Substitutions in a minibinder against a T5 Orf172 domain protein

The target was a bacteriophage T5 Orf172 DNA-binding domain-containing protein from Enterobacterales, possibly just one domain of it. Its binding site was largely helical, with contributions from a strand and the C-terminal tail, and mixed nonpolar side chains with acidic ones.

Target sequence: MEKQQFLYLVKVQNKHTGEVFVKLGYTGEILRRRKELSARNEHYEYSEYRLFRHDNKSKGYFYDEQTIHDVSSPYRARINRYAMPDGYTECYEYMYIYTLIECLHILGYRSVYDELPEPPQMFAWN

Starting minibinder, 80 residues: MKKELYFESESVKFNGRRYLFIGIQLGDGSKIPFALPAPKKYKKKKTFISPAELKEFFSKNFSPDDKLAKLLMKYIIERL

Predicted complex (target, then binder):
């Protein structure tokens, strides 16, 4: 299997409170990463993965992920580090997903896989 | 005729929290949606605006040092 880098968005739901967030991540091993996240988190459910690849480059995905987190840092969700030891600083309130997608588009990334569904439409665009 | 953008902004509630949704439609028909945590008071808008008015909106609602606002504005202006 050829290893490819991805940036990904994933819905993260607190199993106890029902609160919903979105996580932006980077991986070179997407199938393994999905298994790791699901297996390691008793407090949060991960679903609705969206995978992104750059239009014309195969390197630098990690730095691009960090750029988006850096510009987004004032908008990070406050997540209990004991409940989510891995990735608690990479999450945002769910509706920020629209802004994260636009940041990805700005940096030249496109969705190549969406589990479902499209994010809710904010406006009646016509 | 000067370039104009269709601008929409509205406060919406999701999962007990309020967000300011902003939608910008460019002259080529492409659409740029984004969302931010809402201020306590916000009056919705649907109007055509100039690029200068869009820059003013960003300067009023974001810190001059806000990296996200800079990134979004640059992207929008480059596509006019």
């Amino acid at each position: 299997m050829e290893k490819q880098q991805f940036l990904y968005l994933v819905k993260v739901q607190n199993k106890h409170t029902g609160e919903v967030f979105v996580k932006l991540g980077y991986t070179g091993e997407i199938l393994r990463r999905r298994k790791e996240l699901s297996a390691r988190n008793e407090h949060y459910e991960y679903s609705e993965y969206r995978l992104f690849r750059h239009d014309n480059k195969s390197k630098g995905y990690f730095y691009d992920e960090q750029t988006i987190h850096d510009v987004s840092s004032p908008y990070r969700a406050r997540i209990n580090r004991y409940a989510m030891p891995d990735g608690y600083t990479e999450c945002y309130e769910y509706m920020y997903i629209y802004t994260l997608i636009e940041c990805l588009h700005i940096l030249g990334y496109r969705s190549v896989y969406d589990e479902l569904p499209e994010p809710p439409q904010m406006f009646a665009w016509n | 005729m000067k370039k104009e953008l269709y601008f929409e902004s509205e406060s919406v509630k999701f999962n007990g929290r309020r967000y300011l949704f902003i939608g910008i439609q460019l002259g080529d028909g492409s659409k740029i949606p984004f969302a931010l945590p809402a201020p306590k008071k916000y009056k919705k808008k649907k109007t055509f605006i100039s690029p200068a008015e869009l820059k003013e909106f960003f300067s009023k609602n974001f810190s001059p040092d806000d990296k996200l606002a800079k990134l979004l504005m640059k992207y929008i202006i480059e596509r006019l």

The binder met this site mainly through three strands and its second helix. Each round applied substitutions to the running best, initially the starting design, and was judged against it. All structures and changes in binding described here were computed predictions, not experimental observations.

1. Binder phenylalanine 21 to alanine in the second strand, leucine 36 to glycine in the third and leucine 68 to glutamate in the second helix made the modelled interaction far weaker. Binder Phe21 had rested against target Met95, Tyr98, Met122 and Phe123, while both leucines had touched target Tyr75, and binder Leu68 also target Val71, Tyr96 and Thr99. The variant could not be placed reliably. Losing so much nonpolar surface was a plausible cause, though no single substitution could be blamed.

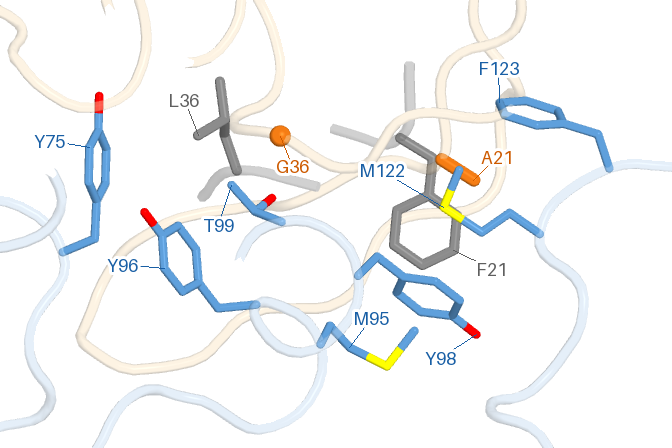
Phenylalanine 21 to alanine and leucine 36 to glycine, overlaid on the earlier pose near target Tyr75, Met95, Tyr98 and Phe123, with old side chains gray, new ones orange and target residues blue. The close-ups each come from a single predicted structure, whose polar contacts are dashed; the text goes by what most predictions agree on, which may be fewer bonds.

2. Changing binder glutamate 10 to alanine in the first strand and isoleucine 24 to leucine in the second left predicted affinity about the same. The alanine gave up a marginal contact with target Phe123, and the leucine grazed target Trp125 as the isoleucine had. Binder Pro33 also lost its packing with target Met122. Neither substitution was kept.

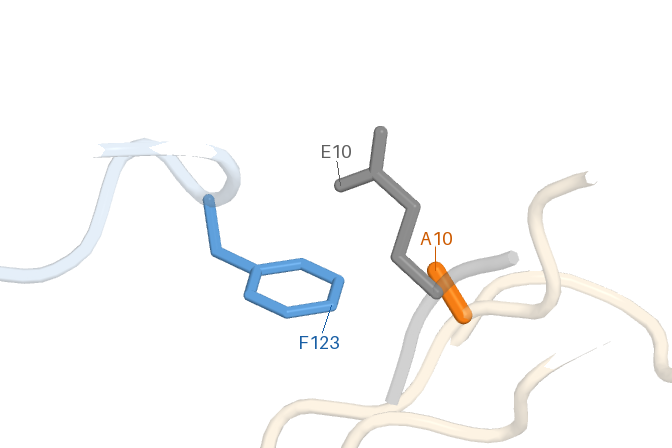
Glutamate 10 to alanine, beside target Phe123.

3. With binder isoleucine 22 to leucine in the second strand and alanine 35 to serine in the third, the modelled interface deteriorated. The serine kept the backbone hydrogen bond to target Thr99 and added a bond to the backbone of target Met95, while the leucine stayed peripheral. However, binder Pro33 no longer lay against target Glu102 and Met122, a loss that may have outweighed the new bond.

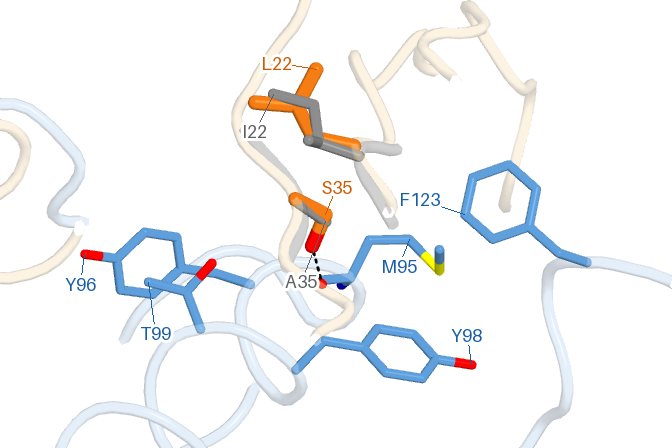
Alanine 35 to serine and isoleucine 22 to leucine, with target Met95, Thr99 and Phe123.

4. Binder glutamate 8 to leucine in the first strand, paired with leucine 71 to lysine in the second helix, was expected to reduce affinity. The new leucine retained target Phe123 and gained Trp125, but the lysine only brushed target Val71 and Ile106, where its predecessor had packed against Ile106. A charge probably suited that nonpolar patch poorly, although contacts shifted elsewhere too.

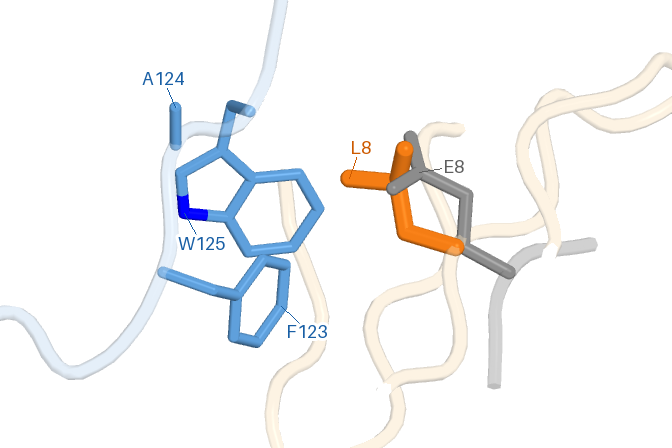
Glutamate 8 to leucine, near target Phe123, Ala124 and Trp125.

5. A lone substitution in a binder loop, asparagine 15 to glutamine, made the modelled interaction stronger. Asparagine had only skimmed target Gly18, Glu19 and Val20. Glutamine settled against Glu19 and Val20 and formed a hydrogen bond to the Val20 backbone. Its extra methylene apparently brought the same amide group within reach of the target strand. This design became the running best.

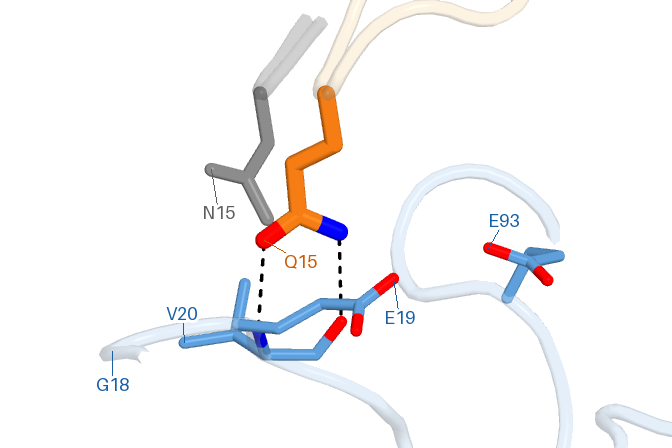
Asparagine 15 to glutamine, with target Gly18, Glu19, Val20 and Glu93.

6. Binder lysine 31 to glutamate, in the third strand, made little difference to predicted affinity. The lysine had leaned on target Trp125, whereas the glutamate made only glancing contact with target Glu102. Tolerance of a charge reversal suggested that this position contributed little. The lysine was retained.

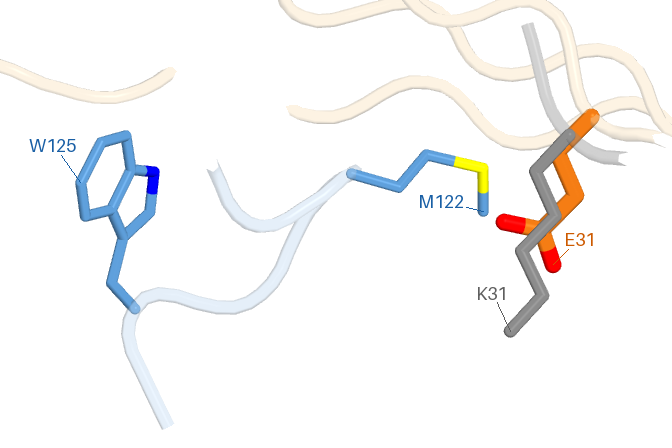
Lysine 31 to glutamate, near target Met122 and Trp125.

7. After binder tyrosine 19 to glutamate in the second strand and leucine 36 to glycine in the third, predicted affinity fell sharply. The tyrosine had hydrogen-bonded to target Glu93 and packed against it and Met95, and the leucine had contacted target Tyr75. No dependable binding arrangement emerged. An acid facing target Glu93 could have been repelled, and glycine could have both removed packing and loosened the strand.

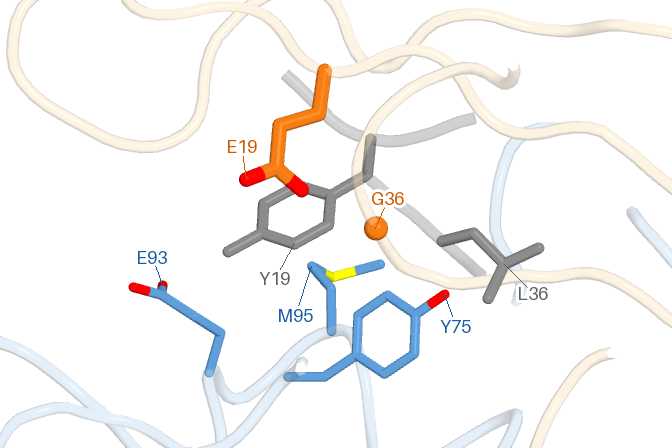
Tyrosine 19 to glutamate and leucine 36 to glycine, with target Tyr75, Glu93 and Met95.

8. The binder loop substitution glutamine 15 to leucine was inferior by the score. Leucine still met target Val20, but lost the backbone hydrogen bond and the packing against target Glu19. Neighbouring binder Phe14 also lost its contact with target Val20. Nonpolar contact alone seemed unable to replace the amide.

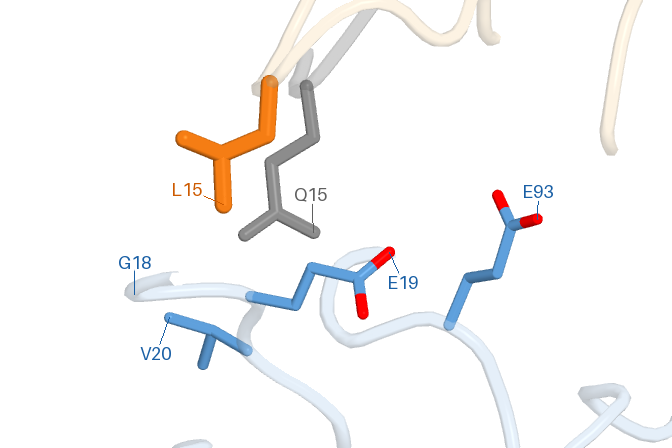
Glutamine 15 to leucine, beside target Gly18, Glu19 and Val20.

9. This round combined binder tyrosine 19 to arginine in the second strand, proline 33 to threonine in the third and leucine 71 to glutamate in the second helix, and the modelled interface deteriorated greatly. Arginine formed a salt bridge with target Glu93 and still touched Met95. Threonine, however, made only faint contacts in place of the proline's packing against target Glu102 and Met122, and glutamate lost target Ile106. The salt bridge apparently could not offset these losses.

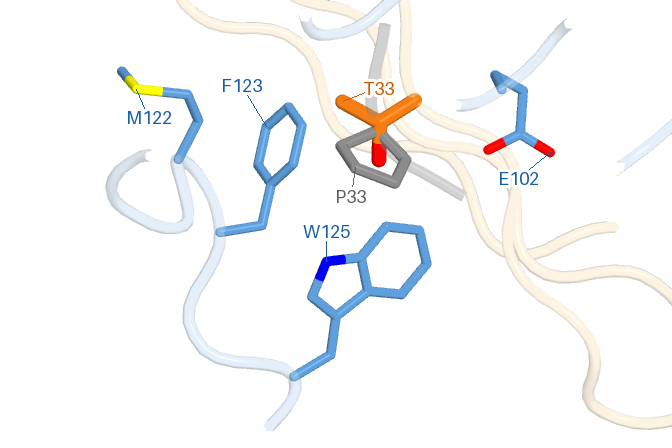
Proline 33 to threonine, among target Glu102, Met122, Phe123 and Trp125.

10. With binder glutamate 8 to arginine in the first strand and tyrosine 75 to asparagine in the second helix, predicted affinity rose. Arginine preserved the contact with target Phe123 and added a hydrogen bond to the backbone of target Ala124. Asparagine lay against target Ile106 as tyrosine had, while binder Pro33 lost its packing with target Glu102. The new bond was a plausible source of the gain, but neither substitution was tested alone. Both entered the running best.

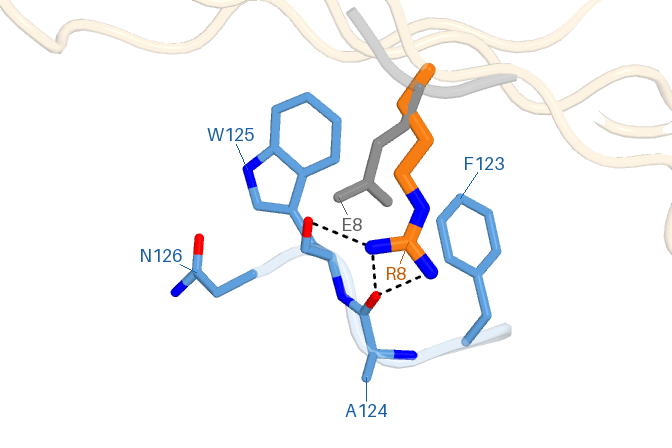
Glutamate 8 to arginine, with target Phe123, Ala124, Trp125 and Asn126.

11. Binder arginine 8 to tyrosine and glutamate 10 to glutamine in the first strand, plus leucine 72 to isoleucine in the second helix, came out about level by the score. Both strand positions still contacted target Phe123, and the helix position remained marginal. The hydrogen bond to target Ala124 disappeared, suggesting that it was dispensable, at least in this combination. The running best stayed as it was.

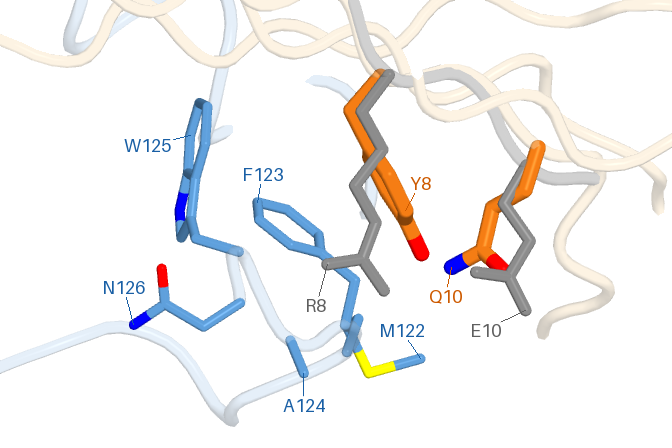
Arginine 8 to tyrosine and glutamate 10 to glutamine, along target Met122 through Asn126.

12. Under binder phenylalanine 14 to isoleucine in the first strand, glutamine 15 to isoleucine in the loop and isoleucine 24 to methionine in the second strand, the modelled interaction became much weaker. The phenylalanine had spanned target Val20, Tyr94 and Met95, beside the glutamine's hydrogen bond to target Val20. The variant's placement was too uncertain to assign new contacts, but disturbing these adjacent residues together may have undone that edge of the interface.

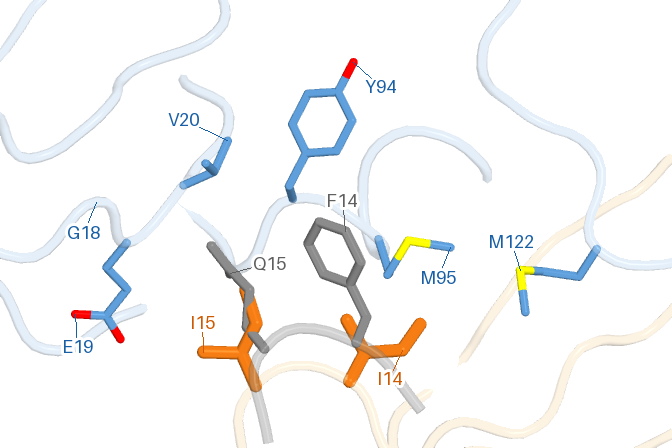
Phenylalanine 14 to isoleucine and glutamine 15 to isoleucine, near target Glu19, Val20, Tyr94 and Met95.

13. Binder alanine 35 to tyrosine in the third strand and leucine 68 to phenylalanine in the second helix were expected to reduce affinity greatly. Tyrosine kept the backbone bond to target Thr99 and gained Met95 and Tyr98, while phenylalanine traded target Tyr75 and Tyr96 for Cys103. Elsewhere, binder Gln15 lost its packing against target Glu19 and Val20, and binder Phe21 lost target Tyr98. The larger rings may have pushed other parts of the binder out of place.

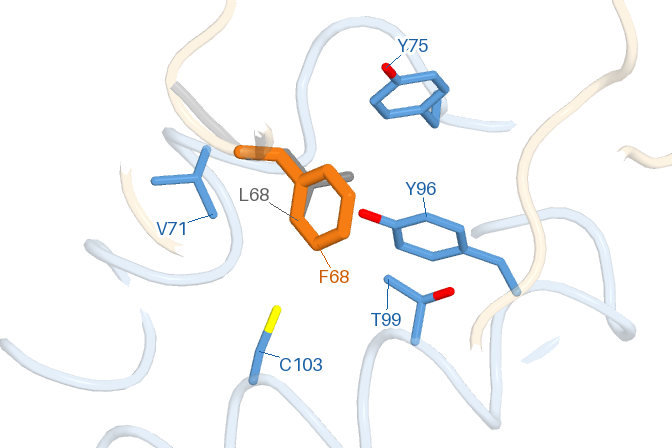
Leucine 68 to phenylalanine, among target Val71, Tyr75, Tyr96, Thr99 and Cys103.

14. The variant with binder glutamate 10 to aspartate in the first strand, aspartate 66 to alanine in a loop and leucine 71 to proline in the second helix was inferior by the score. The shorter acid lost target Phe123. Alanine exchanged a hydrogen bond to target Tyr75 for packing against target Pro74 and Tyr75, and the new proline scarcely reached target Ile106. Binder Phe34 and Leu68 both lost target Thr99, perhaps because proline distorted the helix.

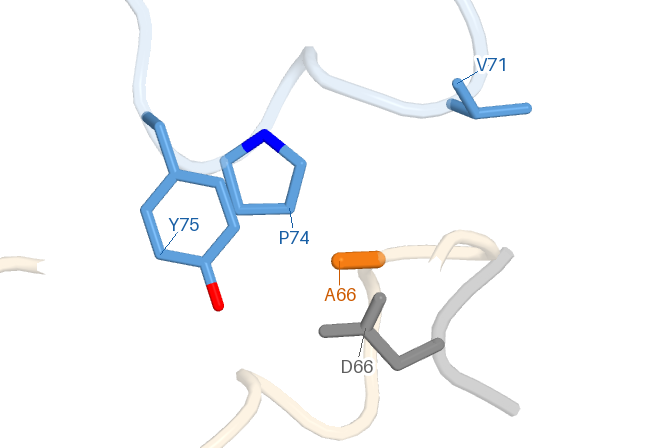
Aspartate 66 to alanine, beside target Val71, Pro74 and Tyr75.

15. Following binder isoleucine 24 to valine in the second strand and phenylalanine 34 to tryptophan in the third, predicted affinity fell. Like the residues they replaced, valine grazed target Trp125 and tryptophan rested on target Thr99. Binder Gln25 and Leu36 even gained packing with target Trp125 and Tyr96, respectively. The contacts did not explain this result.

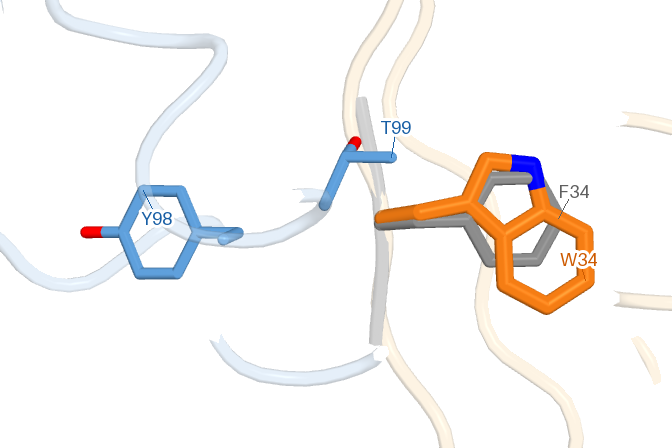
Phenylalanine 34 to tryptophan, with target Tyr98 and Thr99.

16. Binder glutamine 15 to methionine in the loop, glycine 23 to tyrosine in the second strand and phenylalanine 34 to arginine in the third left the modelled interaction far weaker. The original residues had, in turn, hydrogen-bonded to target Val20, skimmed Trp125 and covered Thr99. The variant yielded no trustworthy complex. Loss of the amide, crowding where glycine had been and the new charge were all possible causes.

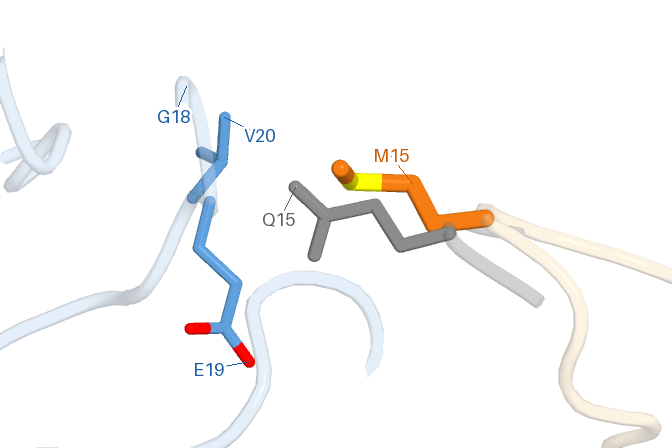
Glutamine 15 to methionine, near target Gly18, Glu19 and Val20.

17. When the only substitution was binder glutamine 15 to phenylalanine, the modelled interface deteriorated. From its loop, the ring lay against target Gly18 and Val20, but it lost target Glu19 and could not make the backbone hydrogen bond. As with leucine in round 8, this position appeared to benefit more from a polar tip than from nonpolar bulk.

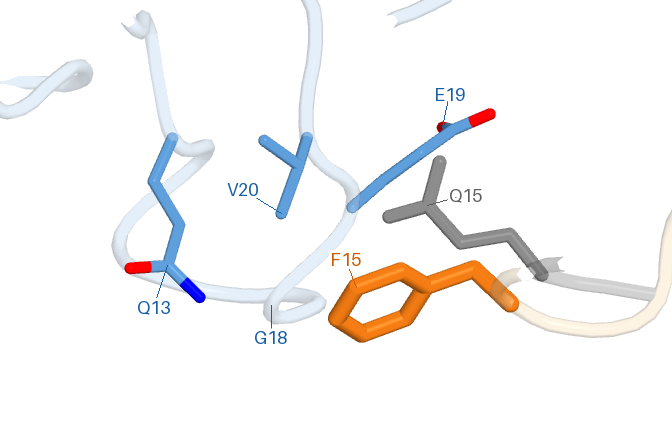
Glutamine 15 to phenylalanine, with target Gln13, Gly18, Glu19 and Val20.

18. With binder tyrosine 19 to phenylalanine in the second strand, proline 33 to asparagine in the third and leucine 71 to methionine in the second helix, the modelled interface improved. Phenylalanine gave up the hydrogen bond to target Glu93 but stayed against Glu93 and Met95. Asparagine packed against target Met122, whereas the proline had by then only brushed target Tyr98 and Glu102. Methionine extended the leucine's contact with target Ile106 to Val71, Cys103 and Leu107. Its flexible nonpolar chain plausibly filled this patch better, though its share of the gain was not isolated. All three joined the running best.

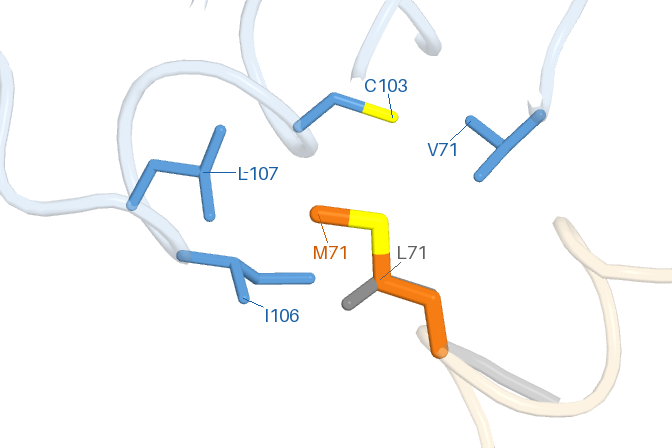
Leucine 71 to methionine, among target Val71, Cys103, Ile106 and Leu107.

19. Binder phenylalanine 21 to alanine, isoleucine 22 to threonine and glutamine 25 to leucine, all in the second strand, left predicted affinity essentially unchanged. Alanine lost target Met95 and Tyr98 and, like the threonine, only grazed target Met122 and Phe123, while leucine made fuller contact with target Trp125. Binder Ala35 and Leu36 gained target Met95 and Tyr96, respectively, and binder Arg79 formed a salt bridge with target Glu102. These gains may have compensated for the missing ring, whose removal need not have caused the large drop in round 1. The substitutions were not kept.

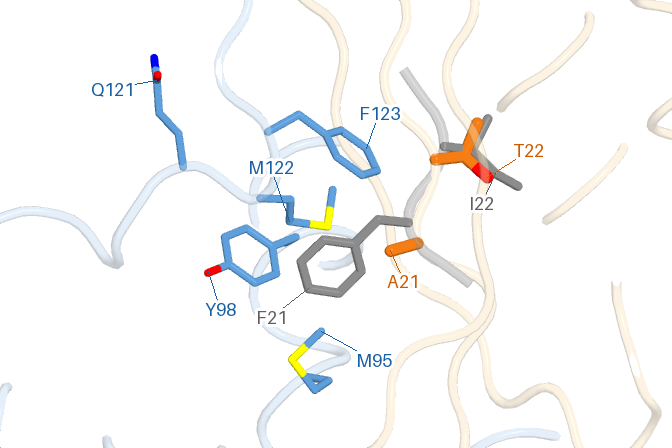
Phenylalanine 21 to alanine and isoleucine 22 to threonine, near target Met95, Tyr98, Met122 and Phe123.

The best design overall came from round 18. It was far superior to the start by the score, and its interface was predicted with confidence. It carried glutamate 8 to arginine, asparagine 15 to glutamine, tyrosine 19 to phenylalanine, proline 33 to asparagine, leucine 71 to methionine and tyrosine 75 to asparagine.

Final sequence: MKKELYFRSESVKFQGRRFLFIGIQLGDGSKINFALPAPKKYKKKKTFISPAELKEFFSKNFSPDDKLAKMLMKNIIERL

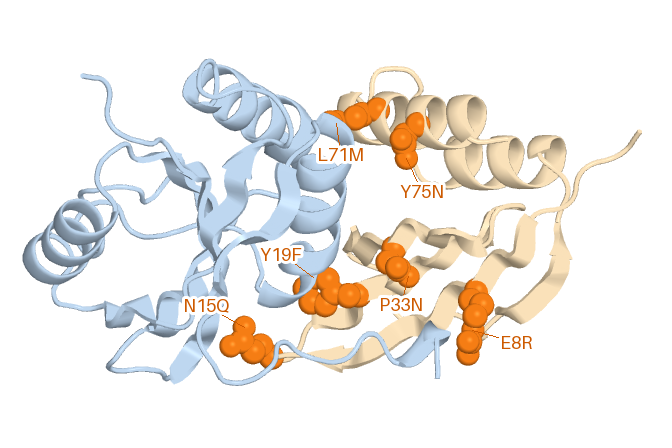
The whole final complex, with the target pale blue, the binder pale orange and side chains that differ from the start as orange spheres.

Against the target's helices, the predictions favored nonpolar side chains of moderate size. Binder Leu36 and Leu68 covered target Tyr75, and binder Met71 spanned the patch around target Ile106. Binder Phe34 and the small Ala35 met target Thr99, the alanine through a backbone hydrogen bond. Alongside them, binder Asp66 hydrogen-bonded to target Tyr75 and binder Lys67 paired with target Asp70.

At the target's strand, the predictions favored binder Gln15, an amide long enough to reach the backbone of target Val20 and the only gain traced to a single substitution. Nearby, the rings of binder Phe14 and Phe19 lay on target Met95, and binder Arg17 paired with target Glu19 and Glu93. The target's tail, met by binder Arg8, Phe21, Lys31 and Asn33 among others, appeared more tolerant of side-chain changes.

The predictions disfavored nonpolar replacements for binder Gln15. On the less direct evidence of combined substitutions, they also disfavored charges at binder positions 19, 34, 68 and 71, glycine at 36, proline at 71 and larger rings at 34, 35 and 68. An added hydrogen bond or salt bridge was no guarantee of higher predicted affinity when packing was lost elsewhere.